# Side-chain swaps in a minibinder against a gamma-butyrobetaine hydroxylase-like domain

The target is a gamma-butyrobetaine hydroxylase-like N-terminal domain-containing protein from Pseudomonadota.

Target sequence: MQNPVPEEIRLRPDRAVLALVYGGQTRELPAEYLRVYSPSAQVRGHAPGQEVLQTGKLGVLINDLEPVGHYALKIVFSDGHDSGLYDWDYLYKLAHGYDTMWRDYLARLQVAGASRTPSAADAPAPKKKGGHGCGGGGCGGH

Starting binder sequence: MSVVERALREAERWMGLRPGLRLIRYEVEEERADGYLYLTFRLFYTEDPDEYFVVRFRIGADEKPRLESLRR

Co-folded model of the target and the binder:
């Protein structure tokens, strides 16, 4: 039996949270959460155990939502990722599993010694990067 | 095609055109705030005036209707 389709879909104006309503209950899914749990093969891998831990995604926003057929969303993220198709069943699982899945994600980051925060290595290709004592760019401290 | 017409087509894409479901009529409200145009549609698929779906778009400089909310 398939999980229900949401009664309401709402993208907050700051584009950082997708709200889905099920049975009158609002479930808020941060854009970062959706991004790090993208169903794209680039994230999920091609086989069990090949999942790619997503790092440095703090601050990722939802640029756009597109309907795909009758039963899925394509989510276009601010970091350019747009290859995940979120069917309604998966969205329900994400919405109802947030506490567990987010905790598991944070634990995996800690085990890997990785961070949600984009590093200086994640800076745009332009040469504004320096990052450290800010040698010649508008970089932030580390 | 006008921005309203484009947004209505996008609203119908979001509704998924369930088998046998035809739009009877719609109502639209326009609001301008913070440099955006907002279009809020009420979509009627039955004769009951209290039975409708609401779809709201935000439209910026690229004039693409981007979903802000959908309520069944």
């Amino acid at each position: 039996m398939q999980n229900p389709v949401p009664e309401e879909i709402r993208l907050r104006p700051d584009r950082a949270v997708l709200a889905l309503v099920y049975g009158g209950q609002t479930r808020e899914l941060p854009a970062e959460y959706l991004r790090v749990y993208s169903p794209s093969a680039q994230v999920r891998g091609h086989a069990p155990g090949q999942e790619v831990l997503q790092t440095g995604k703090l601050g990722v926003l939802i640029n756009d939502l597109e309907p795909v057929g009758h039963y899925a969303l394509k989510i276009v993220f601010s970091d350019g990722h747009d290859s995940g198709l979120y069917d309604w069943d998966y969205l329900y699982k994400l919405a109802h599993g947030y506490d567990t899945m987010w905790r598991d994600y944070l634990a995996r980051l800690q085990v890997a010694g990785a961070s949600r925060t984009p590093s200086a290595a994640d800076a745009p290709a332009p040469k504004k990067k320096g990052g450290h004592g800010c040698g010649g760019g508008g970089c932030g401290g580390h | 095609m006008s921005v309203v017409e484009r947004a209505l087509r996008e609203a119908e894409r979001w509704m998924g055109l369930r088998p046998g479901l035809r739009l009877i009529r719609y109502e639209v409200e326009e609001e301008r705030a913070d440099g955006y145009l907002y279009l809020t549609f009420r979509l009627f698929y039955t004769e009951d005036p209290d039975e409708y779906f609401v779809v709201r778009f935000r439209i910026g400089a690229d004039e693409k209707p981007r979903l802000e909310s959908l309520r069944r």

All structures and binding effects described here are computed predictions, and none has been measured.

## Round 1: L17T

The starting design is the first parent. Its L17, in helix 1, only grazes target H70 and is swapped for threonine. Predicted binding strength for the L17T variant is level with the parent, which is kept. T17 makes equally slight contact, and binder G16 loses its backbone hydrogen bond to H70. Neither the leucine nor that bond appears to contribute much in this setting.

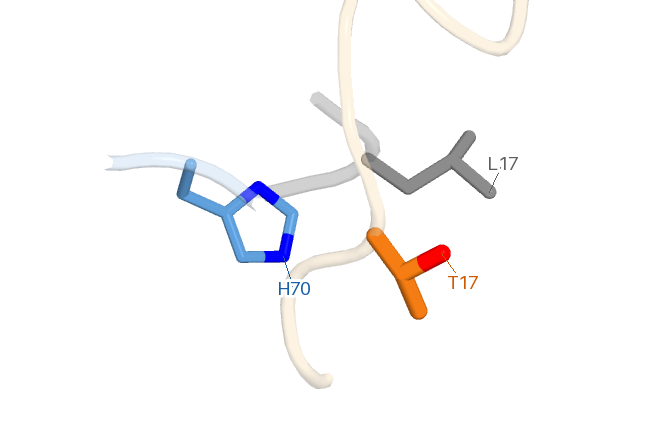
Binder swap L17T beside target H70, with the old side chain in gray, the new one in orange and the target in blue. In every panel, a dashed line is a polar contact in that particular model; the text goes by what most predictions agree on, which may be fewer bonds.

## Round 2: E68L

Binder E68, in strand 4, pairs with target L11 through a hydrogen bond between backbones. In the E68L variant, the modelled interaction with the target is preserved, and the parent stays. Leucine makes the same bond, which needs no side-chain atoms, so the acidic group is probably dispensable.

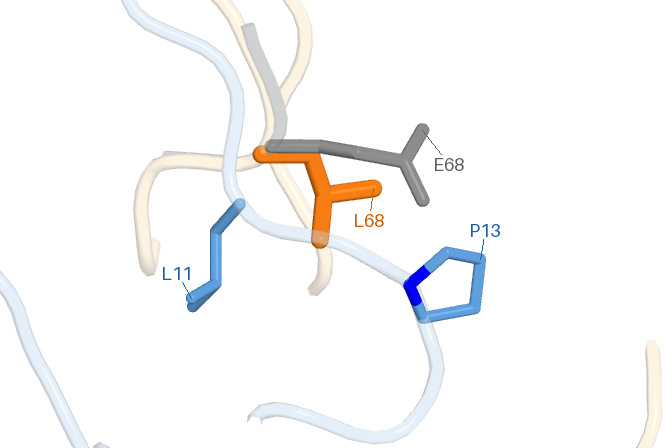
Binder swap E68L with target L11 and P13.

## Round 3: E68I

The same glutamate, backbone-bonded to target L11, now becomes isoleucine. Predicted binding by the E68I variant resembles that of the parent, and the swap is not adopted. The bond to L11 persists. Beta-branched residues generally suit strands, but that preference brings no evident benefit here.

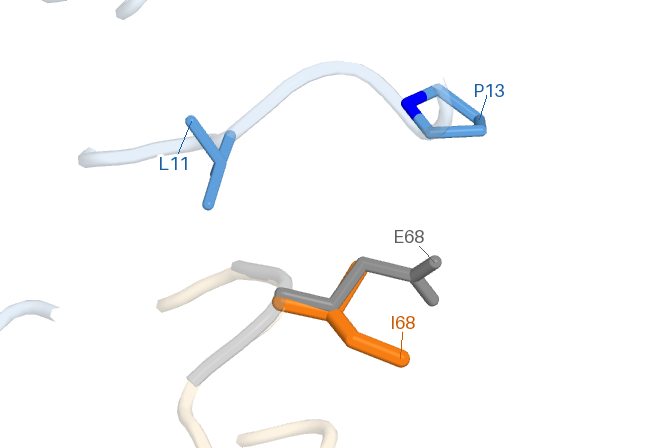
Binder swap E68I with target L11 and P13.

## Round 4: R71V

Further along strand 4, binder R71 rests against target E8. If the binder undergoes R71V, the complex is expected to form as readily as before, so the parent is unchanged. Valine also lies against E8, suggesting that this contact gains little from pairing opposite charges.

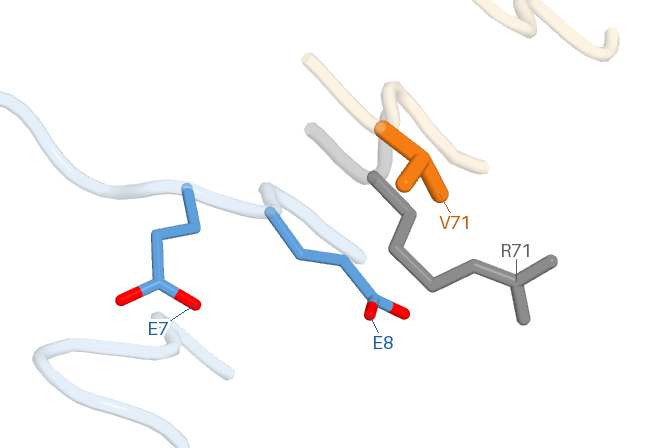
Binder swap R71V with target E7 and E8.

## Round 5: R66K+L70D

Two strand 4 residues change together. Binder R66 lies against target D64 and forms a salt bridge with it, while binder L70 shares a backbone hydrogen bond with target I9. With R66K+L70D in place, the target is predicted to be engaged far worse than by the parent, and both swaps are dropped.

The variant cannot be placed reliably on the target, so its contacts are unknown. Aspartate is a poor strand former and would bring a charge close to the nonpolar I9. It is a plausible cause, although its effect cannot be separated from that of R66K.

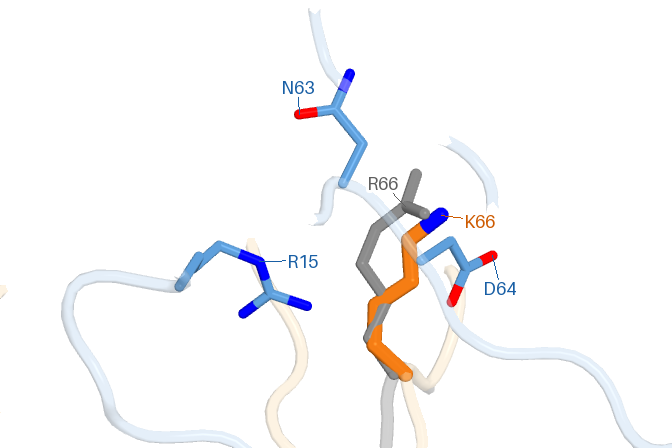
Binder swap R66K, with the variant laid onto the parent's pose, near target R15, N63 and D64.

## Round 6: S69Y

Binder S69, a small strand 4 residue touching target R10, is swapped for tyrosine. Predicted binding strength for the S69Y variant is higher than for the parent, and it becomes the new parent.

Y69 lies against both E8 and R10 of the target and forms a hydrogen bond to E8. Elsewhere, binder P19 comes into contact with target H70. Because E8 and R10 project from the same face of their strand, the gain likely comes from a ring broad enough to cover both side chains.

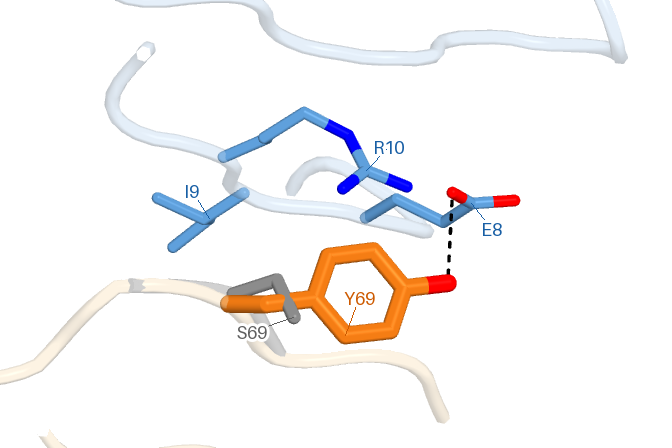
Binder swap S69Y with target E8, I9 and R10.

## Round 7: R66K+L70K

In strand 4 of this parent, R66 forms a salt bridge with target D64, and L70 packs against target I9 as well as bonding to its backbone. Both become lysine. In the R66K+L70K variant, the computed interaction is weakened, and the pair is discarded.

K66 touches D64 without a salt bridge, and K70 keeps the backbone bond but loses the packing. Binder K64 also loses its bridge to target D64, while binder L17 and P19 part from target W88 and H70, respectively. Poorer charge pairing and reduced nonpolar contact could both contribute.

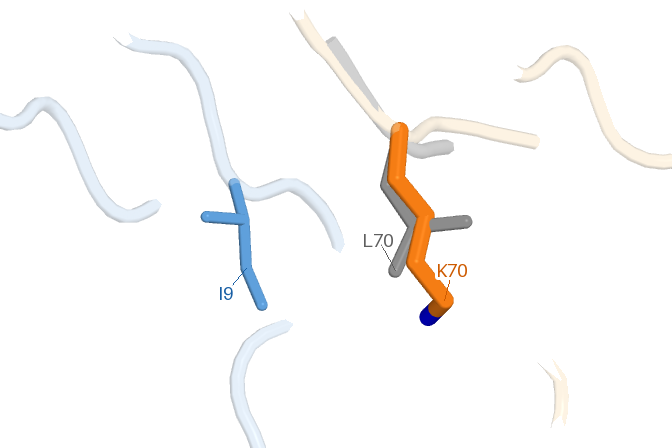
Binder swap L70K with target I9.

## Round 8: L70Q

Binder L70, with its backbone bond and packing against target I9, is now changed alone, to glutamine. Predicted binding by the L70Q variant trails that of the parent, so leucine stays.

Q70 retains both contacts, and binder L67 also settles against I9. However, binder L17 loses contact with target H70 and W88, and binder P19 with H70. The contacts at position 70 therefore do not explain the decline. A polar amide may simply suit the surroundings of I9 less well than a hydrocarbon, which would also fit the aspartate and lysine variants.

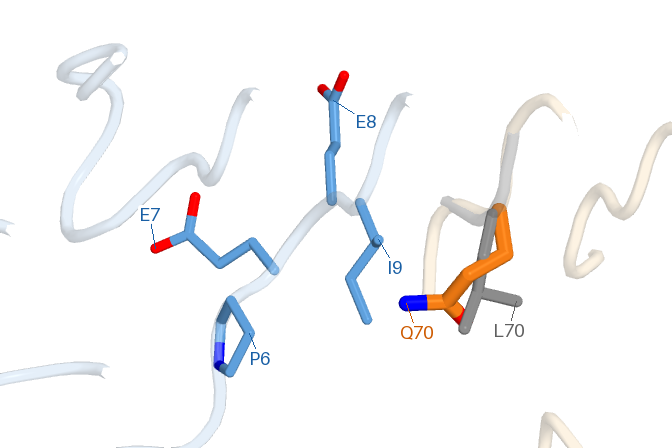
Binder swap L70Q with target P6, E7, E8 and I9.

## Round 9: E68D

Binder E68, still paired with the backbone of target L11, is shortened to aspartate. After E68D, the complex is expected to form as readily as the parent's, and the swap is not retained. The backbone bond survives, so the reach of the acidic group seems to matter as little as its presence.

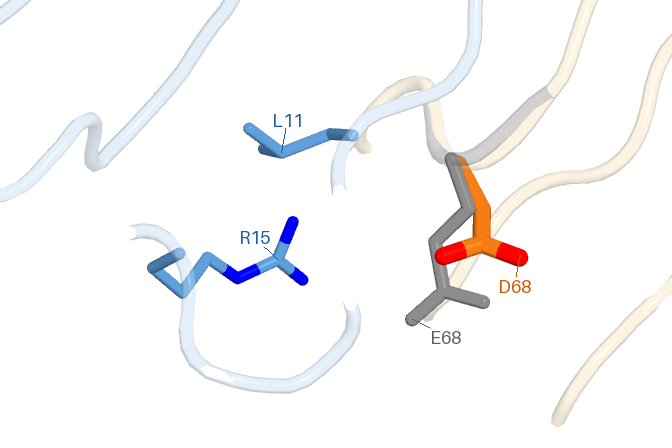
Binder swap E68D with target L11 and R15.

## Round 10: W14L+L67H

Binder W14, in helix 1, sits on a patch formed by target L65, E66, P67 and L73. Binder L67, in strand 4, only brushes target I9, L11, D64 and L65. With W14L+L67H in place, modelled engagement of the target is far worse, and the parent is kept.

No dependable bound arrangement emerges. Leucine may be too small to cover the largely nonpolar patch under the tryptophan, and histidine may be too polar for its neighbours, but neither swap can be blamed individually.

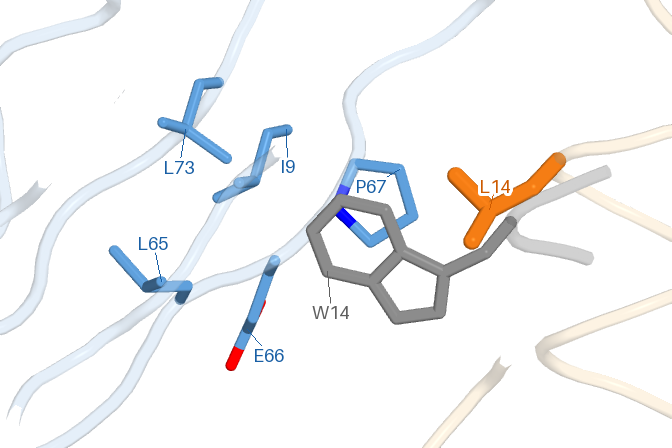
Binder swap W14L, with the variant laid onto the parent's pose, near target I9, L65, E66, P67 and L73.

## Round 11: R18Y+L70F

Binder R18, in the loop after helix 1, hardly reaches target H70, whereas binder L70 packs against target I9 and bonds to its backbone. Both become aromatic. Predicted binding strength for the R18Y+L70F variant is higher than for the parent, and both swaps are carried forward alongside S69Y.

Y18 lies on target V5 and forms a hydrogen bond to the backbone of target P6, while F70 keeps only the backbone bond to I9. Binder L17 gains contact with target P67, and the backbone of binder L67 bonds to target R15. In exchange, binder G16 loses its bond to target H70, and binder Y69 leaves target E8. The new hold on the target's N-terminal loop is a likely source of the gain, though the two swaps are not tested apart.

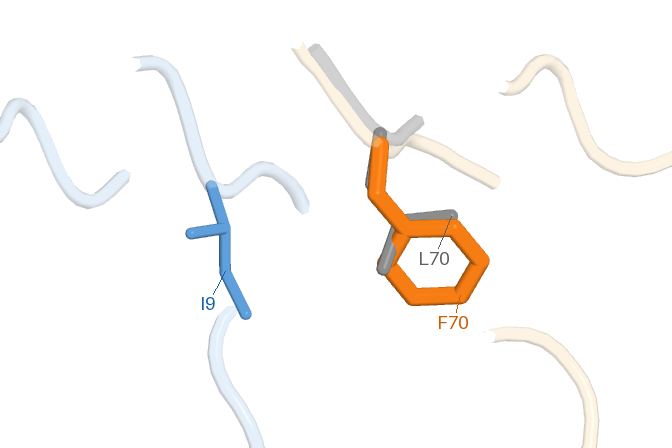
Binder swap L70F with target I9.

## Round 12: E68Y

Binder E68, whose contact remains the backbone bond to target L11, is swapped for tyrosine. In the E68Y variant, the predicted interaction is strengthened, and this design becomes the parent.

Y68 shows only the same backbone bond, so its own contacts do not account for the gain. Nearby, binder Y69 regains packing against target E8, and F70 settles onto target I9. Binder L17 trades target P67 for V5, and binder L67 loses its bond to target R15. Tyrosine may subtly reseat the strand in a way that leucine, isoleucine and aspartate do not in the earlier parents.

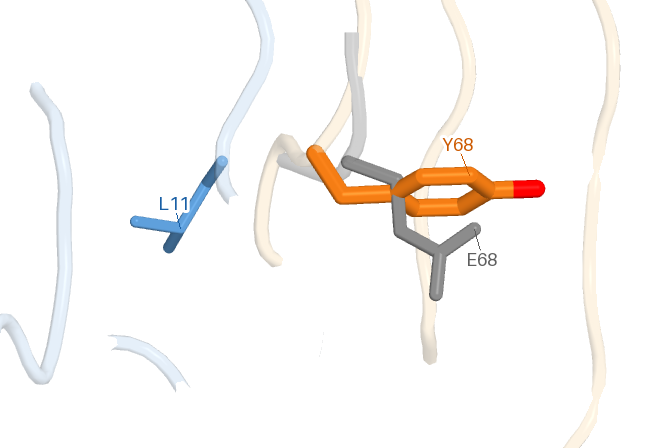
Binder swap E68Y with target L11.

## Round 13: L17Y+Y68E

Binder L17 now lies against target V5 and W88, and binder Y68 pairs with the backbone of target L11. The first becomes tyrosine and the second returns to glutamate. Computed binding by the L17Y+Y68E variant falls far behind that of the parent, and neither swap is kept.

Y17 touches target P67, H70, A72 and W88 and bonds to the A72 backbone, while E68 keeps the strand pairing. Binder G16 regains its bond to H70, but position 17 leaves V5, and binder Y18 loses its bond to target P6. Undoing E68Y probably explains part of the loss. The bulkier Y17 may add to it by drawing this end of the helix away from the target's N-terminal loop.

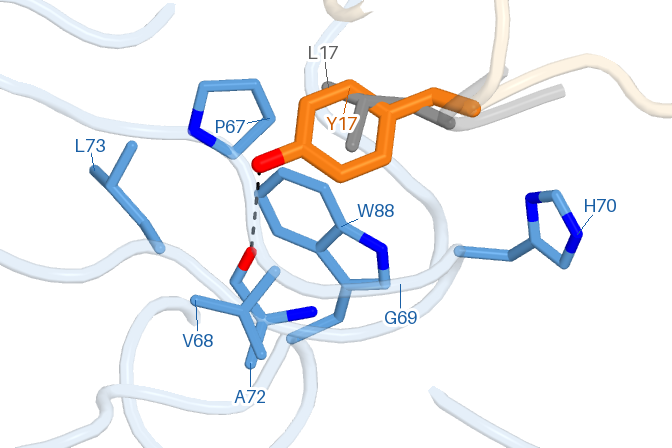
Binder swap L17Y with target residues including P67, H70, A72 and W88.

## Round 14: L67M

Binder L67, in strand 4, makes only glancing contact with target I9, L11 and L65. If the binder undergoes L67M, the complex is predicted to form as readily as before, and the parent stands. The flexible methionine packs against I9 and L65, but the closer fit may be offset by the cost of ordering its side chain.

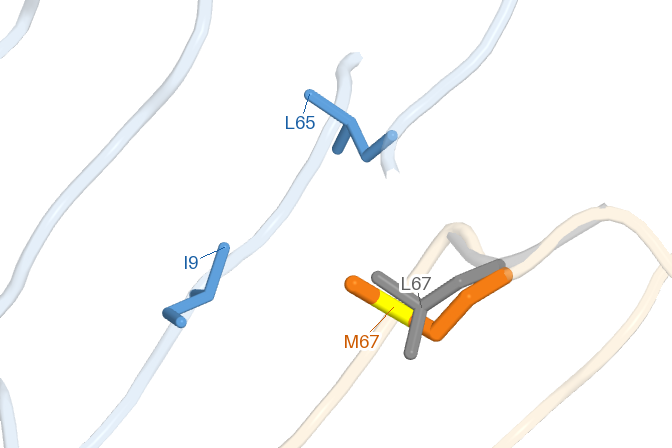
Binder swap L67M with target I9 and L65.

## Round 15: V3I+Y69T

Binder V3, in helix 1, has no persistent contact with the target, whereas binder Y69 covers target E8 and R10. With V3I+Y69T in place, the target is predicted to be engaged far worse than by the parent, and the pair is rejected.

I3 likewise makes no lasting contact, and T69 touches E8 but not R10. New contacts from binder L17 to target P67, and from binder R58 and Y68 to target P13, do not compensate. Given round 6, loss of the ring at position 69 is the likelier cause, although an indirect effect of V3I is not excluded.

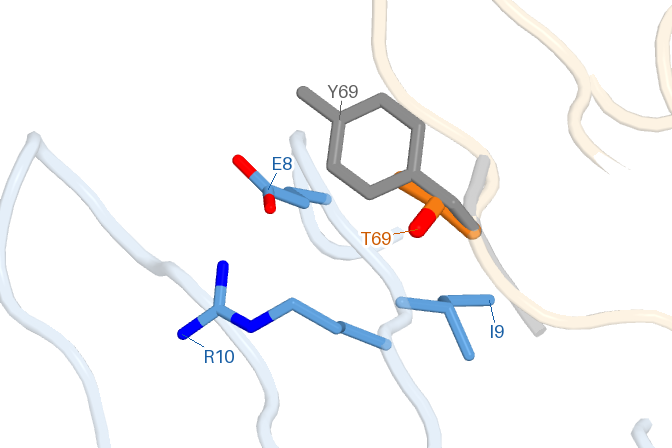
Binder swap Y69T with target E8, I9 and R10.

## Round 16: Y18M

Binder loop residue Y18 rests on target V5 and bonds to the backbone of target P6. Predicted binding strength for the Y18M variant is level with the parent, so tyrosine is retained. M18 keeps the V5 contact without the hydrogen bond. Meanwhile, binder R72 packs against V5 and bonds to its backbone, and binder L17 reaches target P67. Either covering V5 matters more than bonding to P6, or these additions make up the difference.

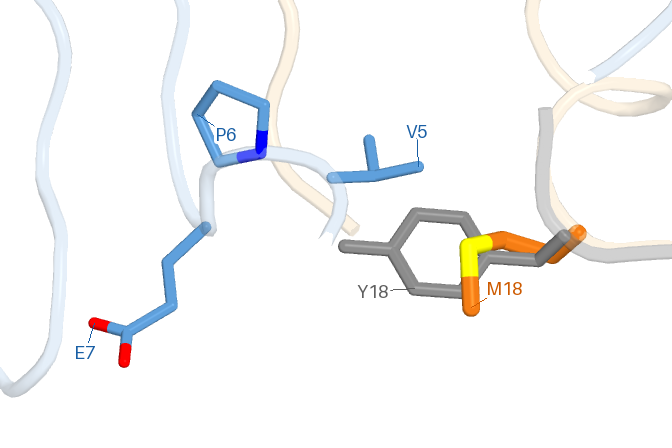
Binder swap Y18M with target V5, P6 and E7.

## Round 17: R13V+W14Y

In helix 1, binder R13 lies against target P67 and bonds to its backbone, while binder W14 covers target L65, E66, P67 and L73. In the R13V+W14Y variant, the modelled interaction is preserved, and the parent is not replaced.

V13 still touches P67, and its backbone bonds to target H70. Y14 lies on target I9, P67 and L73. Binder E10 and R66 gain packing against target P67 and D64, respectively, while binder L17 leaves target V5. Another aromatic ring can apparently serve at position 14, at least alongside V13.

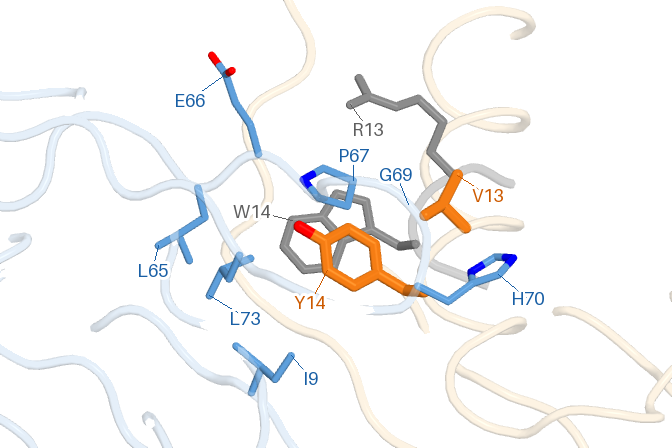
Binder swaps R13V+W14Y with target residues including I9, L65, E66, P67, H70 and L73.

## Round 18: R58Q

Binder R58, in strand 3, sits near another positive charge, target R15, and is swapped for glutamine. Predicted binding by the R58Q variant resembles that of the parent, so arginine stays. Q58 forms a hydrogen bond to R15, but binder R66 loses its salt bridge to target D64. The changes may cancel, or the original repulsion may be mild.

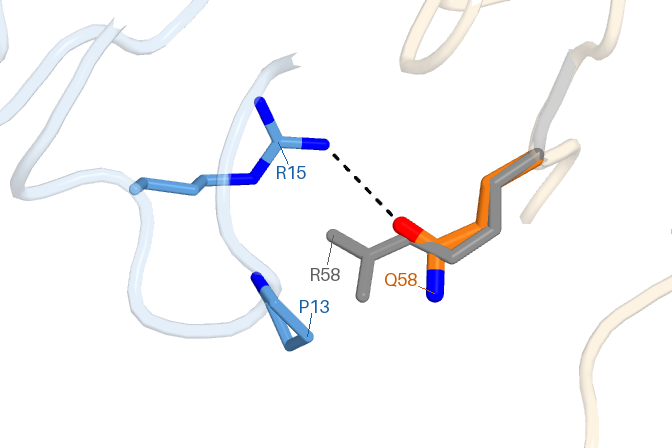
Binder swap R58Q with target P13 and R15.

## Round 19: L17N

Binder L17, lying against target V5 and W88 at the end of helix 1, becomes asparagine. After L17N, the complex is expected to form far less readily, and the swap is discarded.

N17 touches W88 and forms a hydrogen bond with it, and binder G16 again bonds to target H70, but the contact from position 17 to V5 is gone. The added bonds apparently cannot replace leucine's nonpolar packing. Threonine may be tolerated in round 1 because L17 in that parent has almost no contact to lose.

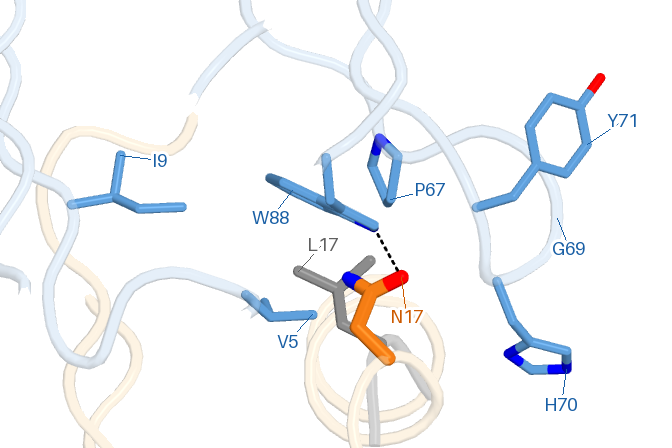
Binder swap L17N with target residues including V5, P67, H70 and W88.

## The final design and what the target favors

The best design is the parent established in round 12, which carries R18Y+E68Y+S69Y+L70F. It is predicted to bind far better than the starting design, and its interface is modelled with confidence.

Final binder sequence: MSVVERALREAERWMGLYPGLRLIRYEVEEERADGYLYLTFRLFYTEDPDEYFVVRFRIGADEKPRLYYFRR

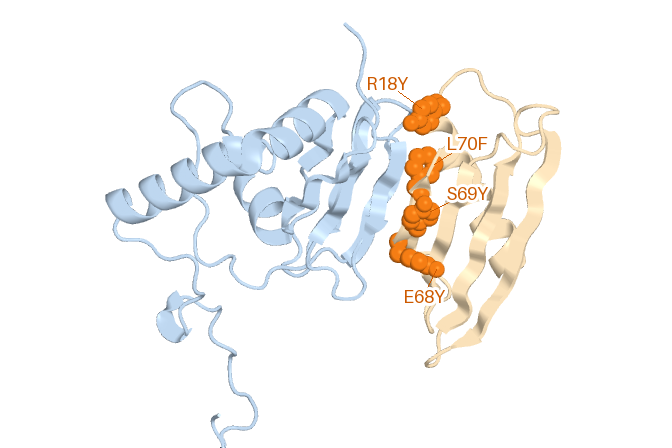
The final complex, with the target in pale blue, the binder in pale orange and the side chains that differ from the start as orange spheres.

The predictions favor a binder strand that pairs with the target's backbone, joining binder positions 68, 70 and 72 to target L11, I9 and E7. Along it, they favor tyrosine at 69 to span target E8 and R10, and a nonpolar leucine or phenylalanine at 70 beside target I9. Position 68 tolerates acidic and aliphatic residues, but of those tried only tyrosine improves predicted binding, for reasons the contacts leave open.

On helix 1 and the following loop, the favored designs have an aromatic residue at 14 over target P67 and L73, leucine at 17 against target V5 and W88, and tyrosine or methionine at 18 covering V5. They also keep leucine or methionine at binder position 67. In the final design, binder K64 and R66 meet the acidic patch of target D64 and E66, although no single swap tests their worth.

The predictions argue against polar or charged side chains at binder position 70, small ones at 69, and asparagine or possibly tyrosine at 17 once the leucine there is packed. They also disfavor W14L+L67H as a pair. Extra hydrogen bonds are an unreliable guide on this surface, since several variants gain them and still lose much of their predicted binding strength.